The target is a transposase/invertase of the TIGR01784 family from Succiniclasticum, possibly a single domain of it.

Target sequence: MTWEMDLKIIQEDAEKKGEKRGEKKGRLAGKKEKAIEIAKSLKEKGKLSDYEIAEVTALPLREVAAL

Starting minibinder: MSSSSSKLLAELMKLFKRLIDAYVDNDKKAAKKLKKKLKKAEKEVKKAKGVDDATKKRIIDAIKALIDVAEDFLKSNS

In silico complex, binder last:
Amino acid sequence: MTWEMDLKIIQEDAEKKGEKRGEKKGRLAGKKEKAIEIAKSLKEKGKLSDYEIAEVTALPLREVAAL
Amino acid sequence: MSSSSSKLLAELMKLFKRLIDAYVDNDKKAAKKLKKKLKKAEKEVKKAKGVDDATKKRIIDAIKALIDVAEDFLKSNS
């Protein structure tokens, strides 16, 4: 409950400030690149399956498997 | 099979998305707050009912990996 409220506040604040033009183009590319970096780190730890990594990172399963 | 484990994973995905946003926006204040939330989430998962121990361990390992990512970000470019 408290955890979800705190997440919601952070999300709402970012939405209010992040609606400026131009920021979105670089952010989408950076988000994908960072998600891949994290997926690689999770694969190296060896504690999660490719399916679980794909779920957490929101990456396609076959992209996670190819890492 | 537990709907509780699905909810825990969904919440973890939302935290991950917020951590990525903080990283892309170079917002270290947000990353610090998210690290605290991730540690809180780890404690909540340990207490969760209706989730088997193997599933809890996997979710906790994912949370710990995200904490490592947040710590890495906080240390970089400082």

Every structure and change in binding described here is a computed prediction, and none is an experimental observation.

## Ile59Phe

What does an aromatic ring at position 59, in the binder's third helix, do? Ile59Phe is predicted to leave binding about the same. Neither version has a reliable placement on the target, so there are no contacts to compare, and the starting design remains the running best.

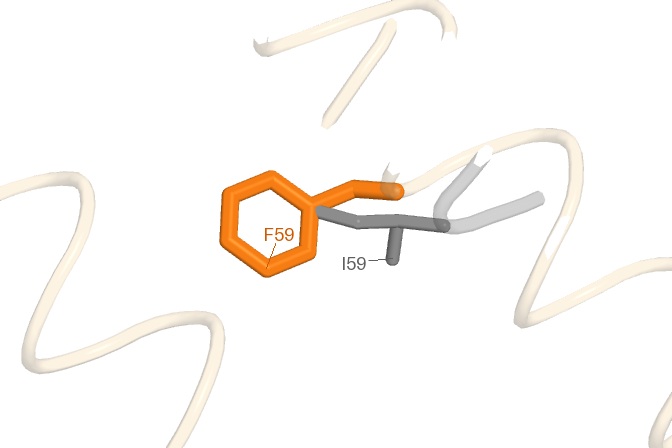
Ile59Phe, with the old side chain gray and the new one orange; target residues, blue in close-ups, are too distant to appear here. These views use one predicted model apiece and draw its polar contacts as dashes; the discussion ignores those that don't recur across predictions.

## Ser5Ala

Does Ser5Ala, in the binder's first helix, make a difference? Predicted binding is essentially unchanged. Alanine generally suits a helix better than serine, but the binder's position stays uncertain, and the edit is dropped.

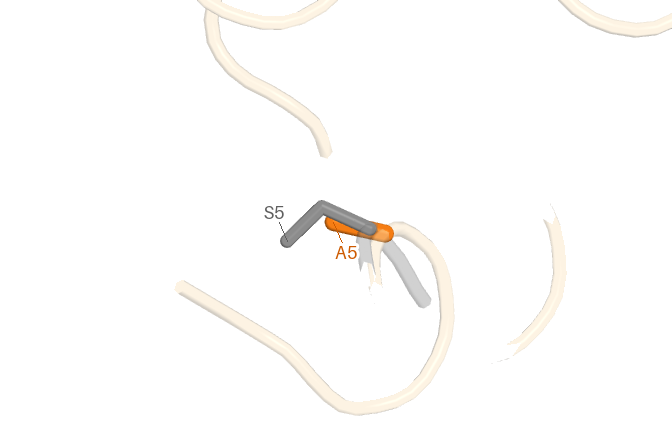
Ser5Ala, with the old binder overlaid on the new pose and no target residue near enough to draw.

## Asp61Glu

What about lengthening an acidic side chain in the third helix? Asp61Glu has no appreciable effect on predicted binding and is set aside. The same charge on a longer arm still yields no dependable pose.

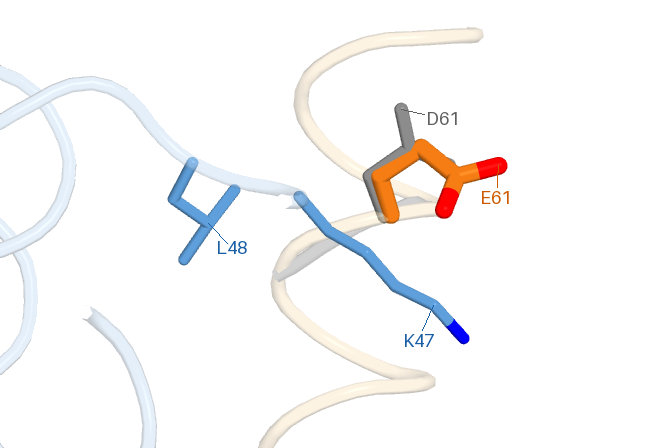
Asp61Glu near target Lys47 and Leu48, with the old binder overlaid on the new pose.

## Leu15Ile

Does it matter where a first-helix side chain branches? With Leu15Ile, binding is predicted to stay much as it is. The docking remains unresolved, so we keep the starting design.

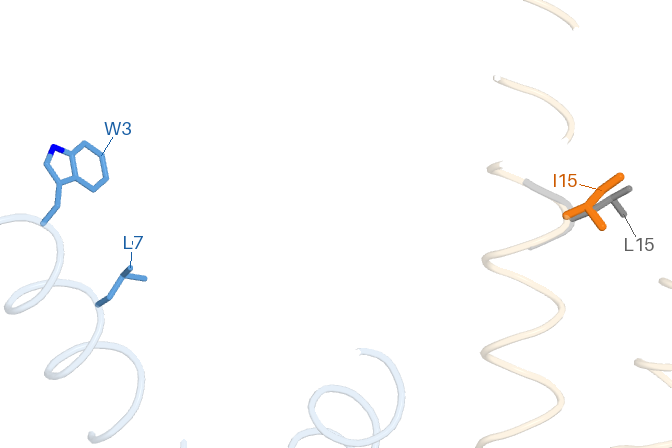
Leu15Ile with target Trp3 and Leu7.

## Met13Gln

What happens when a first-helix methionine gives way to a polar amide? Met13Gln is predicted to improve binding, and this variant becomes the running best. A credible pose now emerges, in which binder Gln13 hydrogen-bonds to the backbone of target Glu55 and rests against target Val56. An amide can donate a hydrogen bond where methionine's side chain cannot, which may help fix the binder in place.

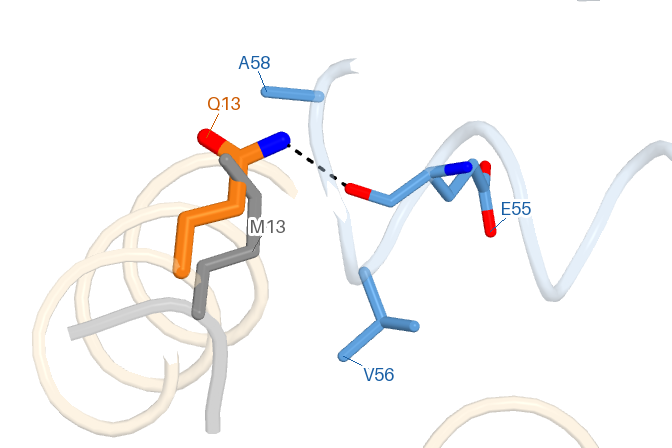
Met13Gln with target Glu55, Val56 and Ala58.

## Ile20Val

What follows from removing a carbon at position 20, further along that helix? Ile20Val is predicted to improve binding greatly and is carried forward. Both side chains lie against target Lys31 and Ala35, so the contacts do not explain the gain. Perhaps the smaller valine fits more comfortably against the target helix.

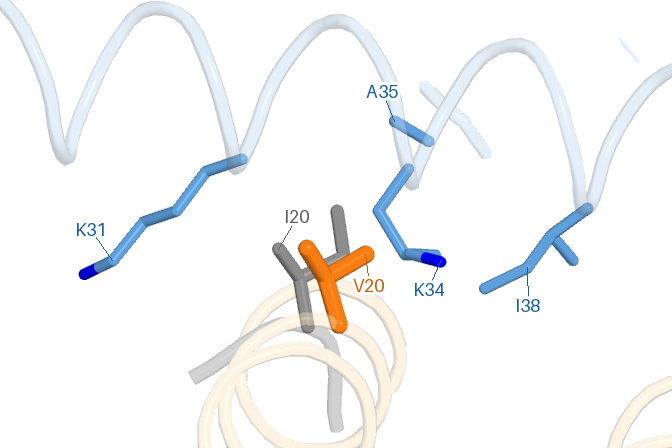
Ile20Val with target Lys31, Lys34, Ala35 and Ile38.

## Ala65Leu

How does the third helix take a leucine at position 65? Ala65Leu is predicted to impair binding, so alanine stays. Alanine touches target Leu48, whereas leucine meets target Ser41, Leu42 and Lys45 in a shifted pose. Binder Val20 loses target Ala35, binder Val24 loses target Lys34, and binder Arg58 moves its salt bridge from target Glu55 to Glu52. The added bulk seems to cost more than its new contacts repay.

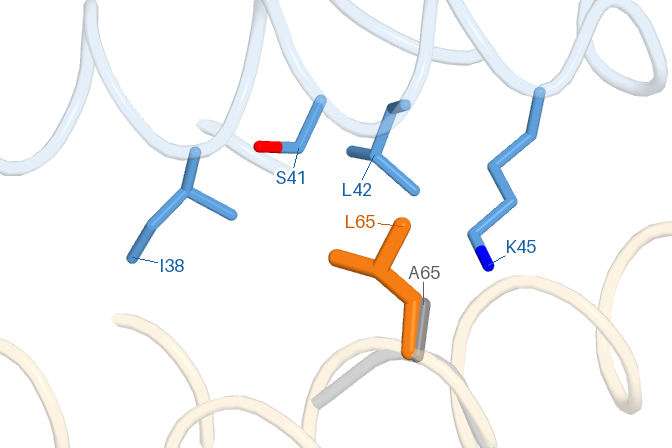
Ala65Leu with target Ile38, Ser41, Leu42 and Lys45, the old binder overlaid on the new pose.

## Leu9Gly

And if the first helix has no side chain at position 9? Leu9Gly is predicted to impair binding and is discarded. Leucine leans on target Glu55, while glycine makes no lasting contact. Binder Leu12 also loses target Val56, although binder Arg58 gains a salt bridge to target Glu52. Lost packing and glycine's tendency to loosen helices may both contribute.

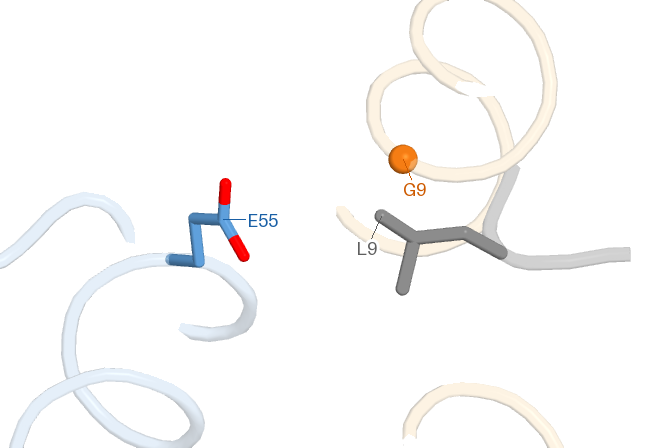
Leu9Gly with target Glu55.

## Tyr23Leu

How does an aliphatic side chain compare with the ring at first-helix position 23? The prediction is that Tyr23Leu impairs binding, and the running best stands. Tyrosine contacts target Lys34 and Ile38, but leucine keeps only Ile38. The binder moves, giving its Val20 new partners while its Gln13 loses the backbone hydrogen bond. A broad ring may help hold the helix in register.

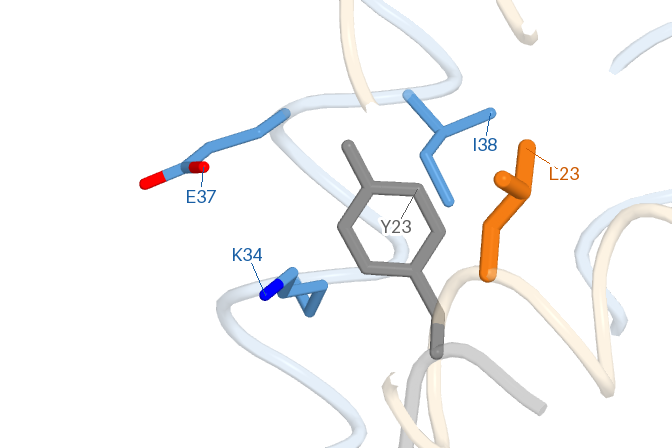
Tyr23Leu with target Lys34, Glu37 and Ile38.

## Ala65Val

What would you expect from valine at position 65? Ala65Val leaves predicted binding about level and is not adopted. Contact moves from target Leu48 to Ser41 and Leu42, the pose shifts, and binder Val20 and Val24 again lose target Ala35 and Lys34. A shift alone therefore need not be costly, and leucine's penalty may reflect its greater size.

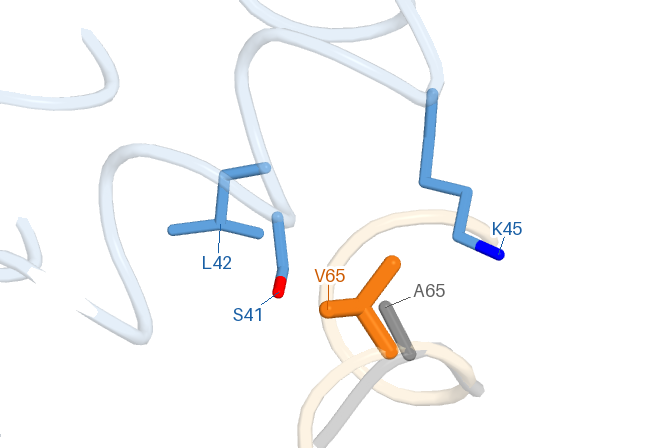
Ala65Val with target Ser41, Leu42 and Lys45, the old binder overlaid on the new pose.

## Val69Glu

What does a negative charge do at position 69 of the third helix? Val69Glu is predicted to improve binding and joins the running best. Glutamate retains valine's contacts with target Ile38 and Leu42, adding a hydrogen bond to target Ser41 and a salt bridge to target Lys45. Binder Leu19 also reaches target Ile38. Glutamate plausibly suits this spot because its carbon stem covers nonpolar surface while its tip finds polar partners.

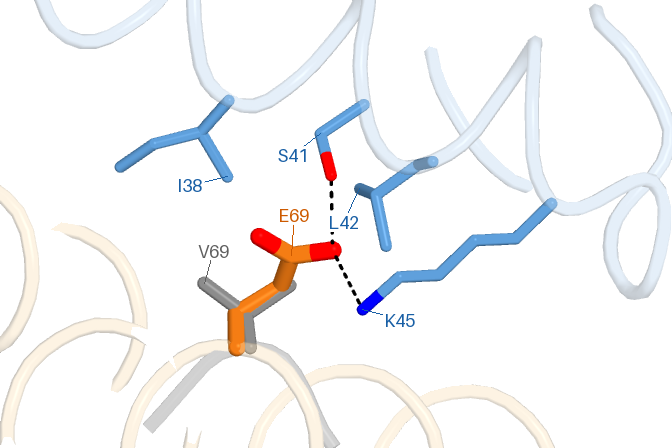
Val69Glu with target Ile38, Ser41, Leu42 and Lys45.

## Arg58Thr

How does a short, neutral residue fare at third-helix position 58? Arg58Thr is predicted to impair binding, so arginine is retained. Both residues touch target Glu52, but only arginine forms a salt bridge with target Glu55. This acidic patch appears to favor a long, positive side chain.

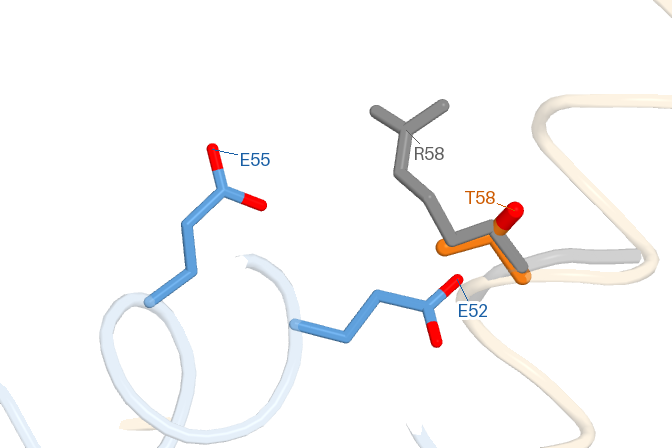
Arg58Thr with target Glu52 and Glu55.

## Phe16Tyr

What comes of adding a hydroxyl to the ring at first-helix position 16? Phe16Tyr is predicted to impair binding severely and is rejected. Both rings nestle among target Ala35, Ile38, Val56 and Thr57, and tyrosine even adds a hydrogen bond to the backbone of Ala35. The contacts alone do not explain the loss. Burying a hydroxyl in this largely nonpolar pocket may cost more, through crowding or lost hydration, than the bond returns.

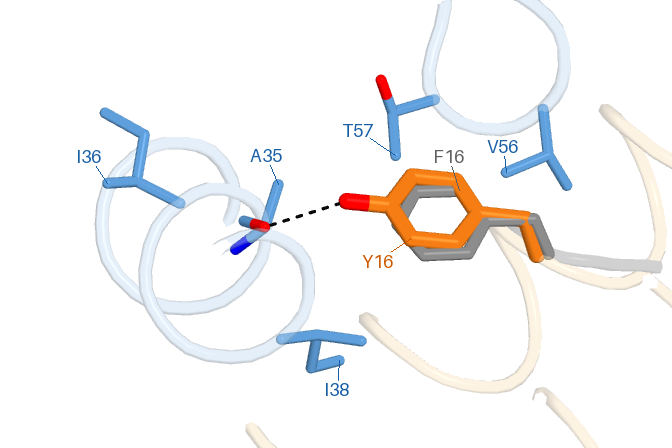
Phe16Tyr with target Ala35, Ile36, Ile38, Val56 and Thr57.

## Tyr23Phe

What about taking the hydroxyl off the ring at position 23? Tyr23Phe is predicted to improve binding, making this variant the running best. Phenylalanine preserves the contacts with target Lys34 and Ile38. Elsewhere, binder Asp68 gains a salt bridge to target Lys45, and binder Leu19 leaves target Ile38. Together with the leucine variant, this suggests that the ring is the useful part, though why losing the hydroxyl helps is less clear.

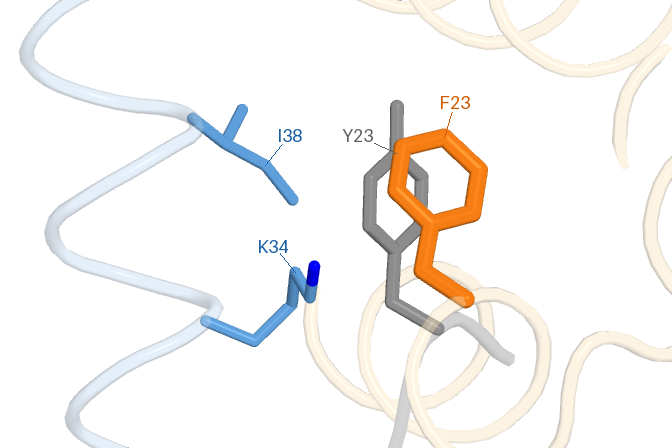
Tyr23Phe with target Lys34 and Ile38.

## Arg58Thr with Phe23

How does Arg58Thr behave now that the binder carries Phe23? Once more it is predicted to impair binding and is left out. Arginine here lies against target Tyr51 and Glu52 and pairs with target Glu55, while threonine keeps only Glu52. The repeat supports a role for charge and reach.

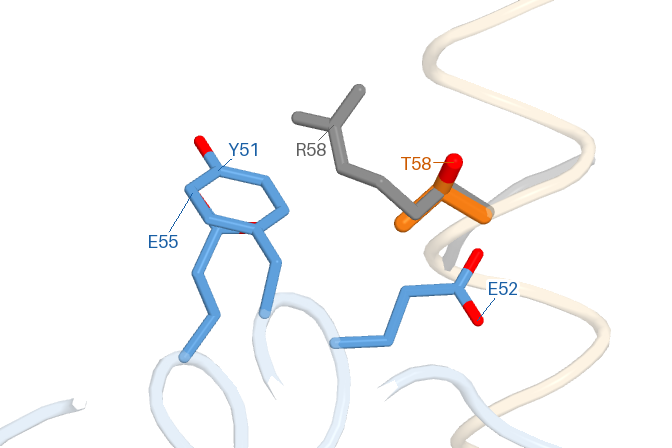
Arg58Thr with target Tyr51, Glu52 and Glu55.

## Ala65Leu with Phe23 and Glu69

And what does Ala65Leu do in this newer background? It is predicted to impair binding sharply, and alanine remains. Leucine again exchanges target Leu48 for Ser41, Leu42 and Lys45 as the pose moves. Despite new contacts elsewhere, binder Val20, Phe23 and Val24 lose target Ala35, Ile38 and Lys34, respectively. The penalty may be larger because leucine now intrudes on the surface that binder Glu69 uses.

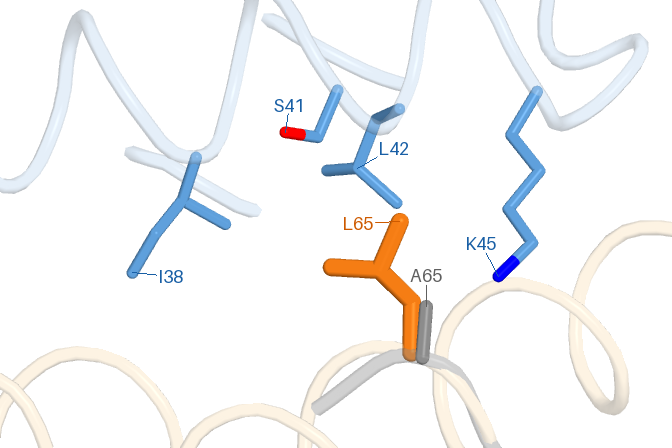
Ala65Leu with target Ile38, Ser41, Leu42 and Lys45, the old binder overlaid on the new pose.

## Glu69Val

What happens if position 69 returns to valine? Glu69Val is predicted to impair binding, so glutamate stays. Valine still touches target Ile38 and Leu42 but gives up the polar links to target Ser41 and Lys45. Binder Asp68 also loses its salt bridge, and binder Phe16 and Val20 lose some packing. The reversal supports the inference that the carboxylate matters here.

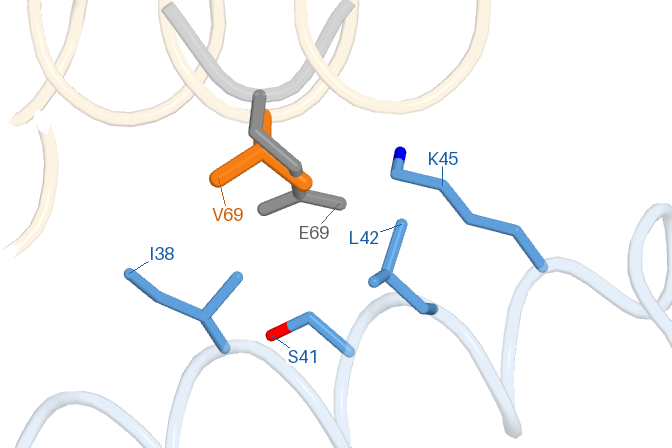
Glu69Val with target Ile38, Ser41, Leu42 and Lys45.

## What the target wants

The best design overall carries Met13Gln + Ile20Val + Tyr23Phe + Val69Glu. It is predicted to bind far better than the start, with a confidently modelled interface.

Final sequence: MSSSSSKLLAELQKLFKRLVDAFVDNDKKAAKKLKKKLKKAEKEVKKAKGVDDATKKRIIDAIKALIDEAEDFLKSNS

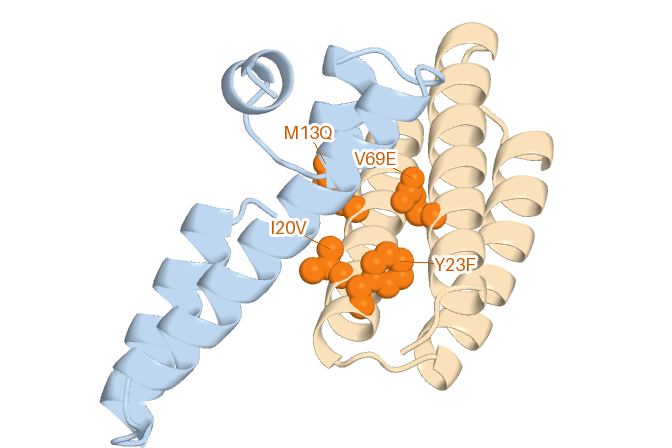
The final complex, with the target pale blue, the binder pale orange and side chains that differ from the start as orange spheres.

On the binder's first helix, the predictions favor phenylalanine at 16, among target Ala35, Ile38, Val56 and Thr57, and at 23, against target Lys34 and Ile38. They also favor a compact valine at 20, leucine's packing at 9, and a glutamine at 13 that reaches the target backbone.

On the third helix, they favor arginine at 58 facing target Glu55, a small residue at 65, and glutamate at 69 engaging target Ser41 and Lys45. Further modelled salt bridges, untested by direct edits, join binder Asp21 to target Lys31, binder Asp25 to target Arg27, and binder Asp68 and Asp72 to target Lys45.

The predictions disfavor a binder with glycine at 9, tyrosine at 16, leucine at 23 or 65, threonine at 58 or valine at 69. They tend to reward polar contacts that come without disturbing the nonpolar fit.